# Side-chain substitutions in a minibinder for a DUF3168 protein

The starting design is a 75-residue minibinder that rests its second and third helices against the strands of its target, a DUF3168 domain-containing protein from Bacillota. All structures and binding outcomes described here are computed, not measured.

Target sequence: MGNLLDNVKDYISENVKAENLTFGENLFINFYPDEPDLIVSVIDLGGYPPDLYAPTREKVVEIKFRTSTYEEGSVLGNEIMELFHSKENYHLGEIRVLHSYARTDVNYLYKDKNENEELVLELVFLIKK

Starting binder: SPRDFDADNEDDFQEVLRVGARGLRDEGLEFWDLDKLLMDYAREHGMDLGSASRVSIRAIRFLRDHPEDVERILQ

Predicted starting complex, target first:
């Protein structure tokens, strides 16, 4: 369970082409700093304990991100969403993901004090426990 | 003893919403100020990180989409 966020972060870093995302510089886990202007953060929103009668666990992950323009944010957010939306029976590292999907569309929040656009996307992962 | 806030409790959400609305009307805050303000408020009232984020985003989106409701919220 603790490795889900790491594996989501790695998968984003490896597959997103819209921006150059590097862990520790502009890609983070459970951390959303004020700099740099371009940021993607993979944030644990919790989940539910394993189902008593099913060998599965649900985890909710927020992708919070910031880009210079709304258009860049829309492109980046949709790319991240498409990596995980309506996907079945795959692995994130050693984690078997039975199903994953975007619970929300890419949602705009506000323009920040540095004139960057702040956006959010929620992902749900149904994983084998 | 005060209980922890629940992100799914509508009364608790209304309290978070009122904090945001006061920030906009009374403190002259901008939306980027609300993100931290509401996260801190929800965390102080016992919400975990994910729940605090969810309720804060919900409140920000409501206030962004319904600026005319700020006065009514603060009644």
């Amino acid at each position: 369970m603790g490795n889900l966020l790491d594996n989501v972060k790695d998968y984003i870093s490896e597959n997103v082409k819209a921006e150059n995302l590097t862990f520790g510089e502009n890609l983070f886990i459970n951390f959303y700093p004020d700099e740099p202007d371009l940021i993607v953060s993979v944030i644990d929103l919790g989940g539910y304990p394993p189902d008593l009668y099913a060998p599965t666990r649900e985890k909710v992950v927020e992708i919070k991100f910031r880009t210079s323009t709304y258009e860049e944010g829309s492109v980046l957010g949709n790319e991240i969403m498409e990596l995980f939306h309506s996907k079945e029976n795959y692995h994130l590292g050693e984690i078997r993901v039975l199903h994953s999907y975007a619970r929300t569309d890419v949602n705009y929040l506000y323009k920040d004090k540095n004139e960057n656009e702040e956006l959010v996307l929620e992902l749900v992962f149904l994983i084998k426990k | 003893s005060p209980r922890d806030f629940d992100a799914d409790n509508e009364d608790d959400f209304q309290e978070v919403l009122r904090v945001g609305a006061r920030g906009l009307r009374d403190e002259g805050l901008e939306f980027w100020d609300l993100d931290k303000l509401l996260m801190d408020y929800a965390r102080e009232h016992g919400m975990d990180l994910g729940s605090a984020s969810r309720v804060s985003i919900r409140a920000i989106r409501f206030l962004r989409d319904h600026p005319e409701d700020v006065e009514r919220i603060l009644q």

On the binder's helix 2, Phe31, Trp32 and Asp35 gather around target Tyr110, and Asp35 also pairs with target Lys64. Helix 3 contributes Ser53, Ile57, Ile60, Arg61 and Arg64, which together meet target Glu62, Val120 and the stretch from Asn107 to Tyr110. Each candidate is made from, and compared with, the best design so far, called the reference. Substitutions are always in the binder.

1. What does Gly50Tyr do on helix 3, where glycine only grazes target Asp44 and Leu45? The candidate is level with the reference by the score, so glycine stays. Tyr50 lies against target Val60, Arg103 and Glu122 and hydrogen-bonds to Arg103, while binder Ser53 gains a bond to Glu122. However, binder Asp35 loses contact with target Tyr110, which may cancel the gains.

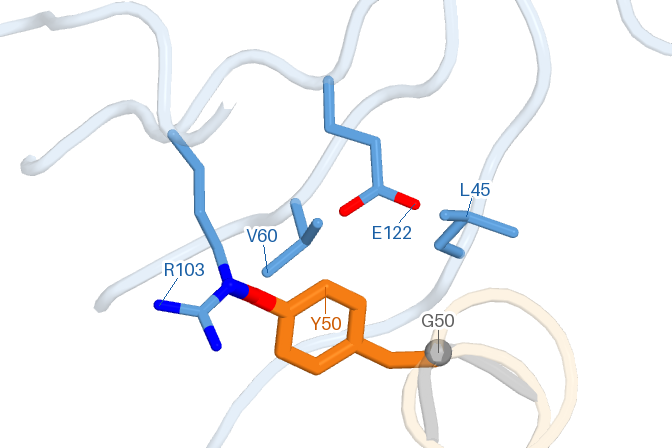
Gly50Tyr, with the old binder laid onto the new pose, shows the old residue in gray, the new in orange, and target Leu45, Val60, Arg103 and Glu122 in blue. In every panel, a dashed line is a polar contact in that particular model; a bond that most other predictions lack is treated as absent in the text.

2. How does Trp32Leu fare on helix 2, where tryptophan rests on target Tyr110, Asp112 and Lys113? By the model, this candidate is less likely to bind. It cannot be placed reliably on the target, but leucine is probably too small to cover the surface that the broad indole ring spans.

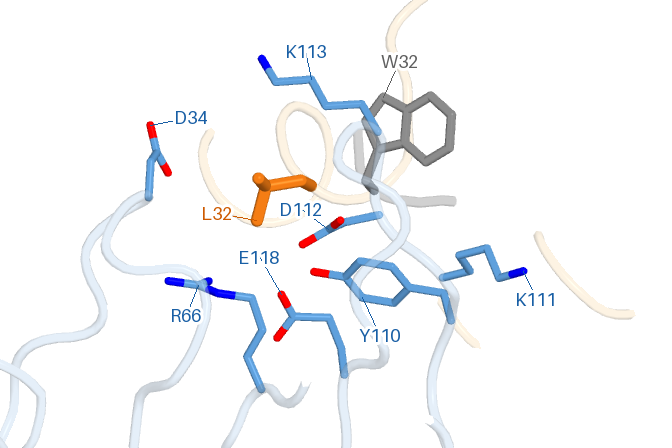
Trp32Leu is shown with nearby target residues, including Tyr110, Asp112 and Lys113.

3. What follows from Asp35Val, given that the aspartate forms a salt bridge with target Lys64 and a hydrogen bond with Tyr110? The result is inferior by the score, and its binding geometry is uncertain. Valine has neither a charge nor a side-chain acceptor, so it presumably gives up both interactions.

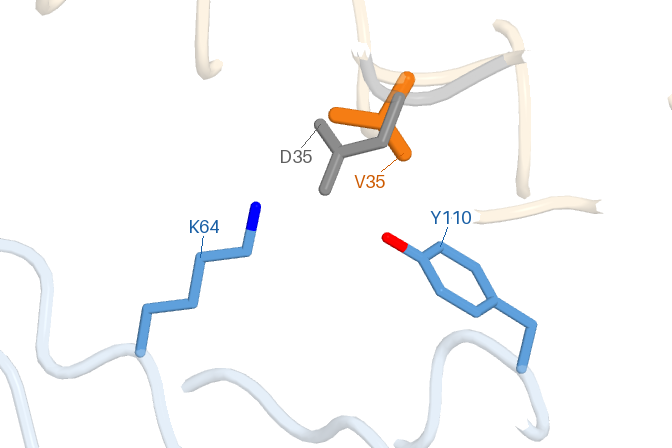
Asp35Val, laid onto the earlier design's pose, appears beside target Lys64 and Tyr110.

4. What happens when Leu49Arg and Arg61Lys come together on helix 3? Leu49 hardly reaches target Asn30, while Arg61 hydrogen-bonds to target Asn107 and leans on it and Leu109. The model finds this candidate more likely to bind, and it becomes the reference. Arg49 bonds to the backbone of target Asp44 and lies on Leu45, Lys61 keeps the Asn107 contacts, and binder Arg54 now touches target Glu122. The new foothold at position 49 is a plausible cause, though neither substitution is tested alone.

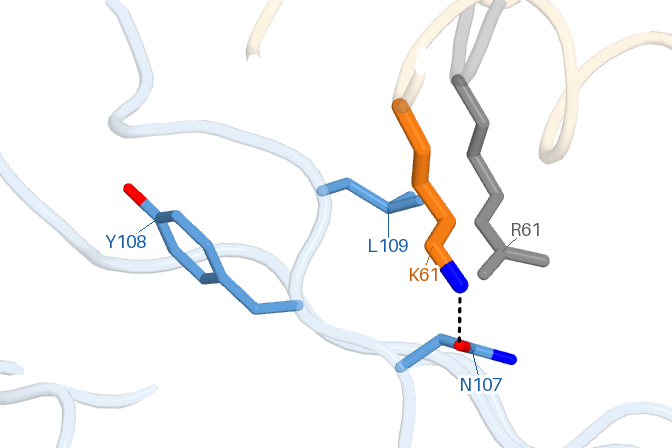
Arg61Lys is drawn with target Asn107, Tyr108 and Leu109.

5. Does Ile57Met matter, where isoleucine now sits on the hydrophobic target pair Leu109 and Val120? By the score, it is inferior. Methionine reaches the same pair, although binder Arg54 slips away from target Glu122. The local contacts do not explain the drop, but a stiffer, branched side chain may seat the helix better.

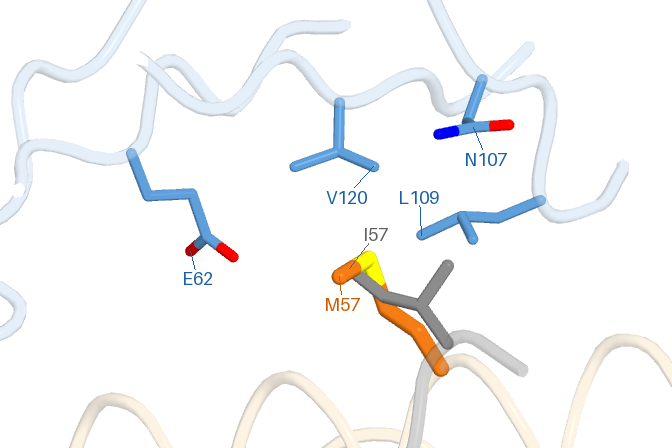
Ile57Met appears among target Glu62, Asn107, Leu109 and Val120.

6. What about Arg49Gln with Arg64Met? Arg49 contacts target Leu45 and the Asp44 backbone, while Arg64 lies on target Tyr108 and hydrogen-bonds to the backbone of Tyr108 and Leu109. This candidate is far less likely to bind, by the model, and yields no dependable complex. Methionine cannot donate those hydrogen bonds, which may be much of the problem, though glutamine could contribute.

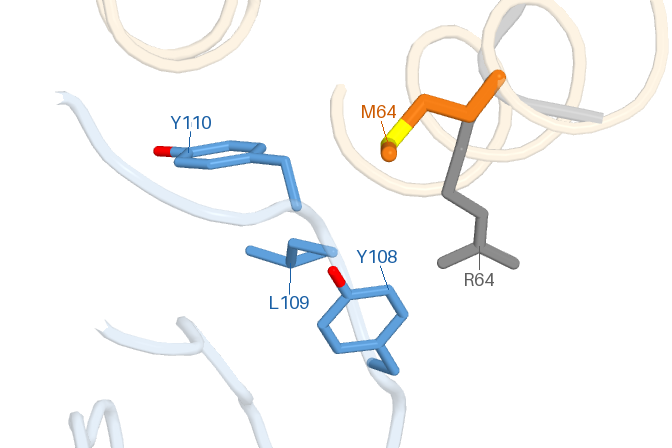
Arg64Met, laid onto the earlier design's pose, is shown with target Tyr108, Leu109 and Tyr110.

7. How do Arg54Ile and Lys61Ser work together? Arg54 touches target Glu122, close to the similarly charged Arg103, and Lys61 hydrogen-bonds to target Asn107. The pair is inferior by the score, with no clear placement. Both replacements are shorter and may fall short of these polar partners, but their effects cannot be separated.

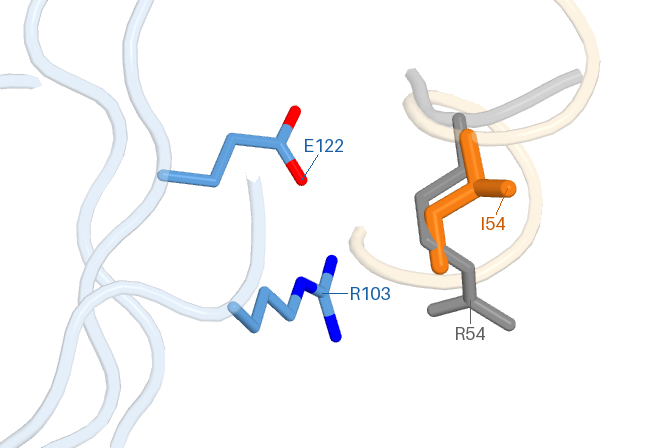
Arg54Ile is shown near target Arg103 and Glu122.

8. What comes of combining Asp35Lys and Ser53Tyr? Asp35 pairs with target Lys64, and Ser53 touches target Leu45 while hydrogen-bonding to Glu62. Binding becomes far less likely, by the model, which settles on no trustworthy arrangement. Lysine at position 35 probably repels target Lys64, and the rigid tyrosine ring may add a problem of fit.

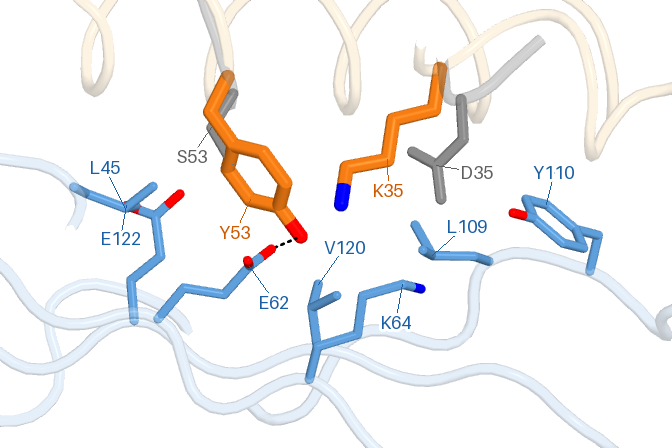
Ser53Tyr and Asp35Lys appear with target residues including Leu45, Glu62, Lys64 and Tyr110.

9. And Ser53Arg alone, replacing the same serine beside target Leu45 and Glu62? It is superior by the score and is carried forward. Arg53 lies along both residues and forms a salt bridge with Glu62. That pairing seems to outweigh the nearby positive charge of target Lys64. Binder Arg49, meanwhile, trades its backbone bond to target Asp44 for a salt bridge.

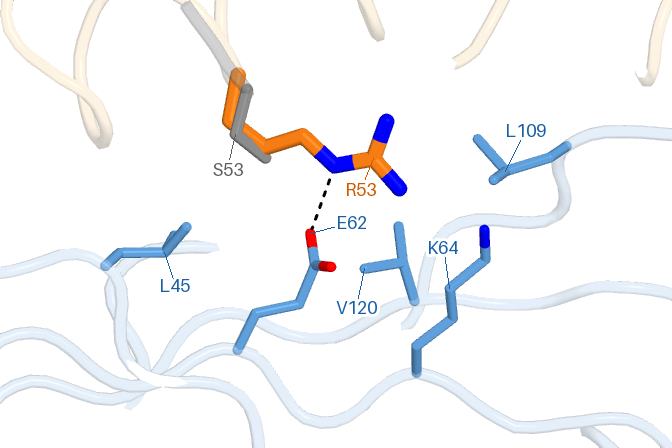
Ser53Arg is drawn with target Leu45, Glu62, Lys64, Leu109 and Val120.

10. What does Trp32Lys make of the tryptophan's site on target Tyr110, Asp112 and Lys113? The model rates it less likely to bind. Lysine keeps only the Tyr110 contact and forms no salt bridge with Asp112, suggesting that this site rewards coverage more than positive charge.

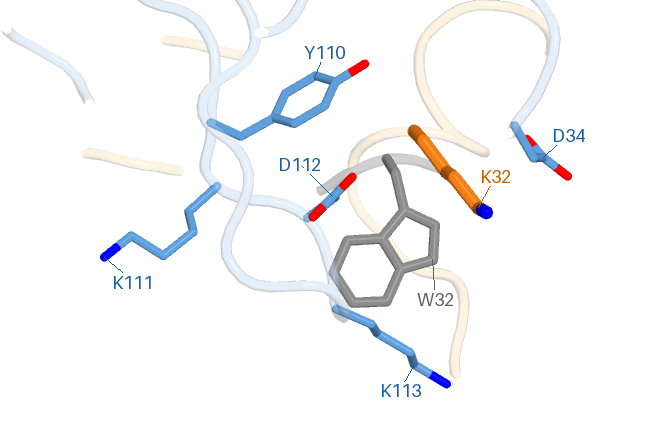
Trp32Lys appears with target Asp34 and the stretch from Tyr110 to Lys113.

11. Where do Trp32Tyr and Arg49Glu lead? Trp32 covers target Tyr110, Asp112 and Lys113, and Arg49 pairs with target Asp44 while resting on Leu45. The score marks this candidate as inferior. Tyrosine keeps the tryptophan's partners, but Glu49 retains only Leu45, and binder Ile57 loses target Val120. Placing an acid near Asp44 is a likely cost, although the smaller ring may share the blame.

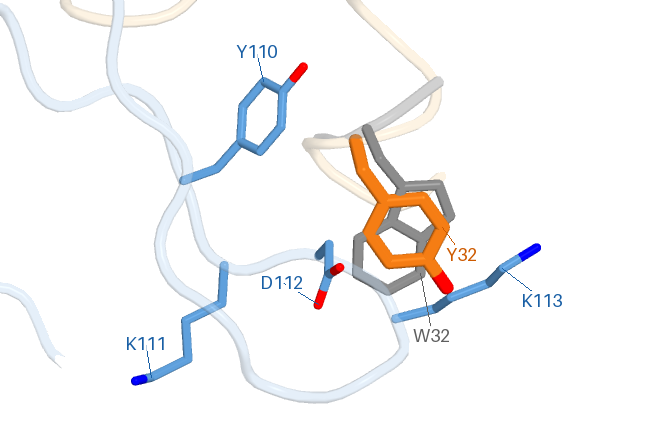
Trp32Tyr is shown beside target Tyr110, Lys111, Asp112 and Lys113.

12. What is the effect of Arg53Met with Arg54Glu? In the reference, these arginines form salt bridges with target Glu62 and Glu122, respectively, each despite a positive target neighbor. The candidate is far inferior by the score, and its position on the target is unresolved. Together the substitutions probably remove both bridges and set one acid against another.

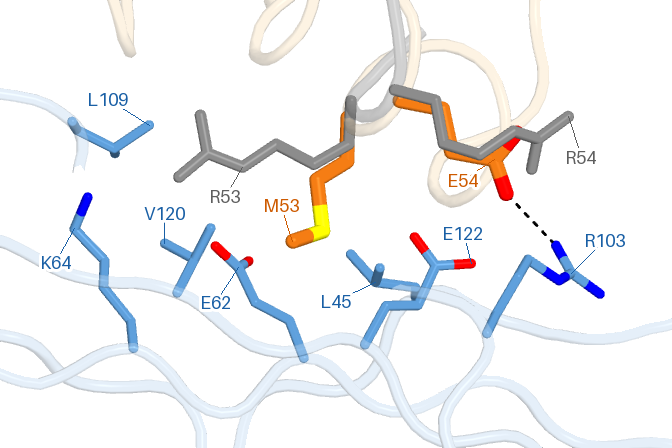
Arg53Met and Arg54Glu appear with target residues including Glu62, Lys64, Arg103 and Glu122.

13. How does Arg64Met behave on its own, replacing the arginine that bonds to the backbone of target Tyr108 and Leu109? By the model, it is far less likely to bind, and no credible complex emerges. This substitution is therefore enough for a large loss even with binder Arg49 intact. The target's backbone carbonyls appear to need a hydrogen-bond donor here.

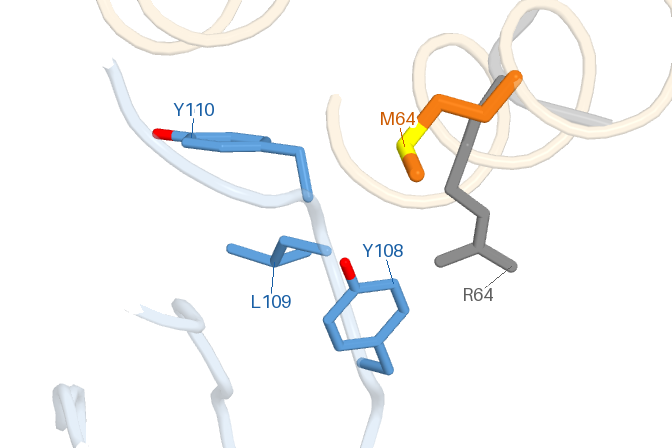
Arg64Met is drawn next to target Tyr108, Leu109 and Tyr110.

14. What if Asp35Leu and Arg49Ile make two charged positions hydrophobic? Asp35 engages target Lys64 and Tyr110, and Arg49 engages target Asp44 and Leu45. By the score, the result is far inferior, with a geometry too uncertain to read. Losing a salt bridge from each helix is the likely reason.

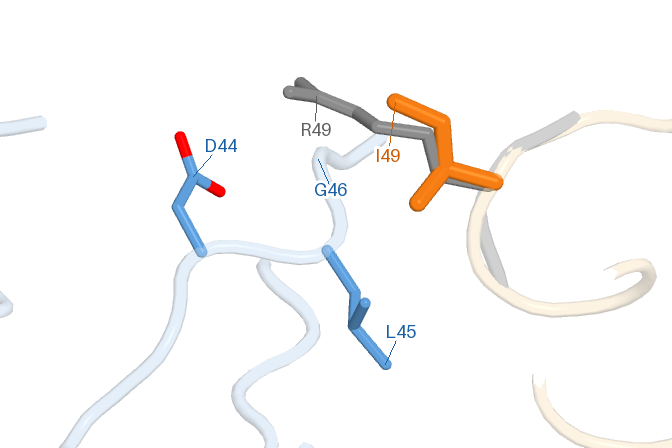
Arg49Ile, laid onto the earlier design's pose, appears with target Asp44, Leu45 and Gly46.

15. How do the neutral but polar Asp35Gln and Arg54Tyr compare? Asp35 bonds to target Lys64 and Tyr110, while Arg54 pairs with target Glu122 and touches Arg103. The model judges the candidate far less likely to bind and offers no firm placement. Both replacements can hydrogen-bond, so the loss suggests that charge or shape matters at one or both positions.

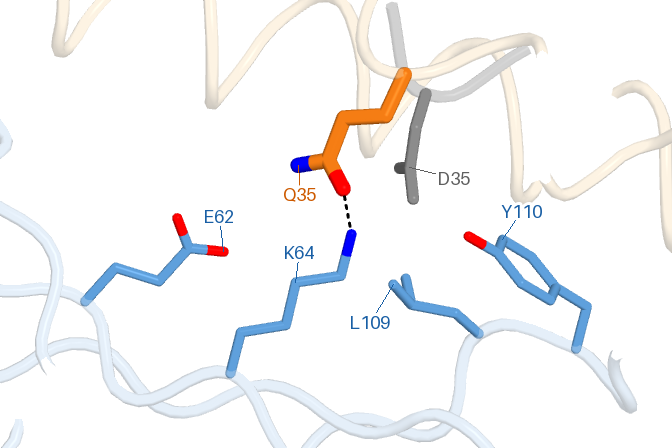
Asp35Gln is shown with target Glu62, Lys64, Leu109 and Tyr110.

16. What difference does Gly50Ala make, where glycine now just brushes target Leu45 and Glu122? The candidate is more likely to bind, by the model, and becomes the reference. Its methyl group settles on target Val60, and alanine also favors a helix more than glycine does. Tyrosine reached Val60 too, in an earlier background, but alanine seems to do so without disturbing other contacts.

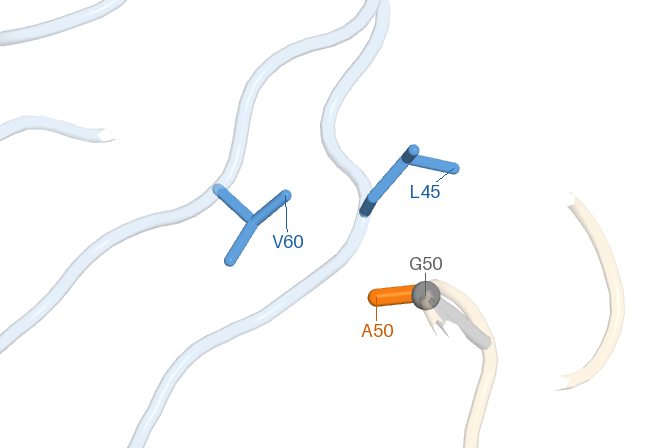
Gly50Ala appears beside target Leu45 and Val60.

17. What does Leu38Phe change, at a helix 2 position with no lasting target contact? It is inferior by the score, so leucine stays. Phenylalanine makes no lasting contact either, yet the interface shifts. Binder Ile57 gains target Asn107 and binder Ile60 gains target Leu109, but Asp35 loses its hydrogen bond to target Tyr110, and Arg49 swaps its salt bridge with target Asp44 for a backbone bond. The larger ring may alter how the binder's helices sit together.

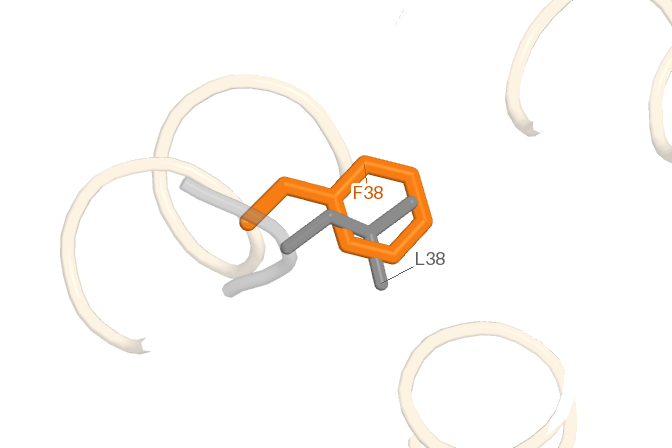
Leu38Phe is shown with no target residue close enough to draw.

The best design of the series carries Leu49Arg, Gly50Ala, Ser53Arg and Arg61Lys. It is far superior to the start by the score, and its interface is predicted with confidence.

Final binder: SPRDFDADNEDDFQEVLRVGARGLRDEGLEFWDLDKLLMDYAREHGMDRASARRVSIRAIKFLRDHPEDVERILQ

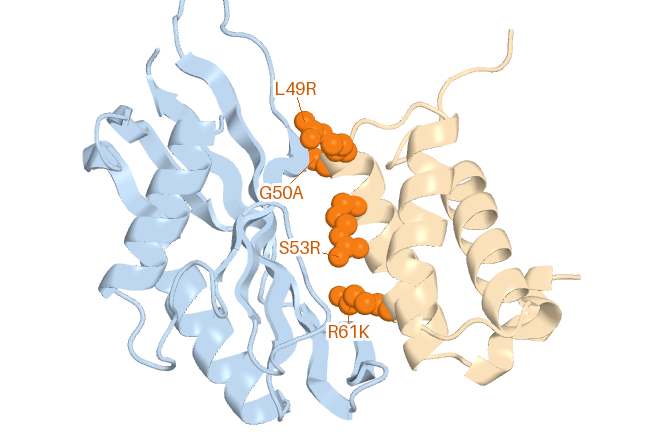
The whole final complex has the target in pale blue, the binder in pale orange, and side chains that differ from the start as orange spheres.

Against this target, the predictions favor a binder that surrounds target Tyr110 and matches the charges on the nearby strands. On helix 2, that means a broad aromatic at position 32, with tryptophan the best of those tried, and aspartate at 35 facing target Lys64. Binder Phe31 and Ile60 complete the Tyr110 patch, though neither is varied here.

On helix 3, the predictions favor arginines at 49, 53 and 54, opposite target Asp44, Glu62 and Glu122, with only position 53 tested alone. Binder Arg64 supplies hydrogen bonds to the target backbone, and replacing it causes the largest loss of any single substitution. Alanine at 50 suits target Val60, isoleucine at 57 suits target Leu109 and Val120, and a long donor such as lysine at 61 reaches target Asn107.

The changes to avoid, by the model, are leucine or lysine at 32, a neutral or positive residue at 35, acids facing the target's acids, methionine at 57 or 64, and phenylalanine at 38, even though that position has no steady contact with the target.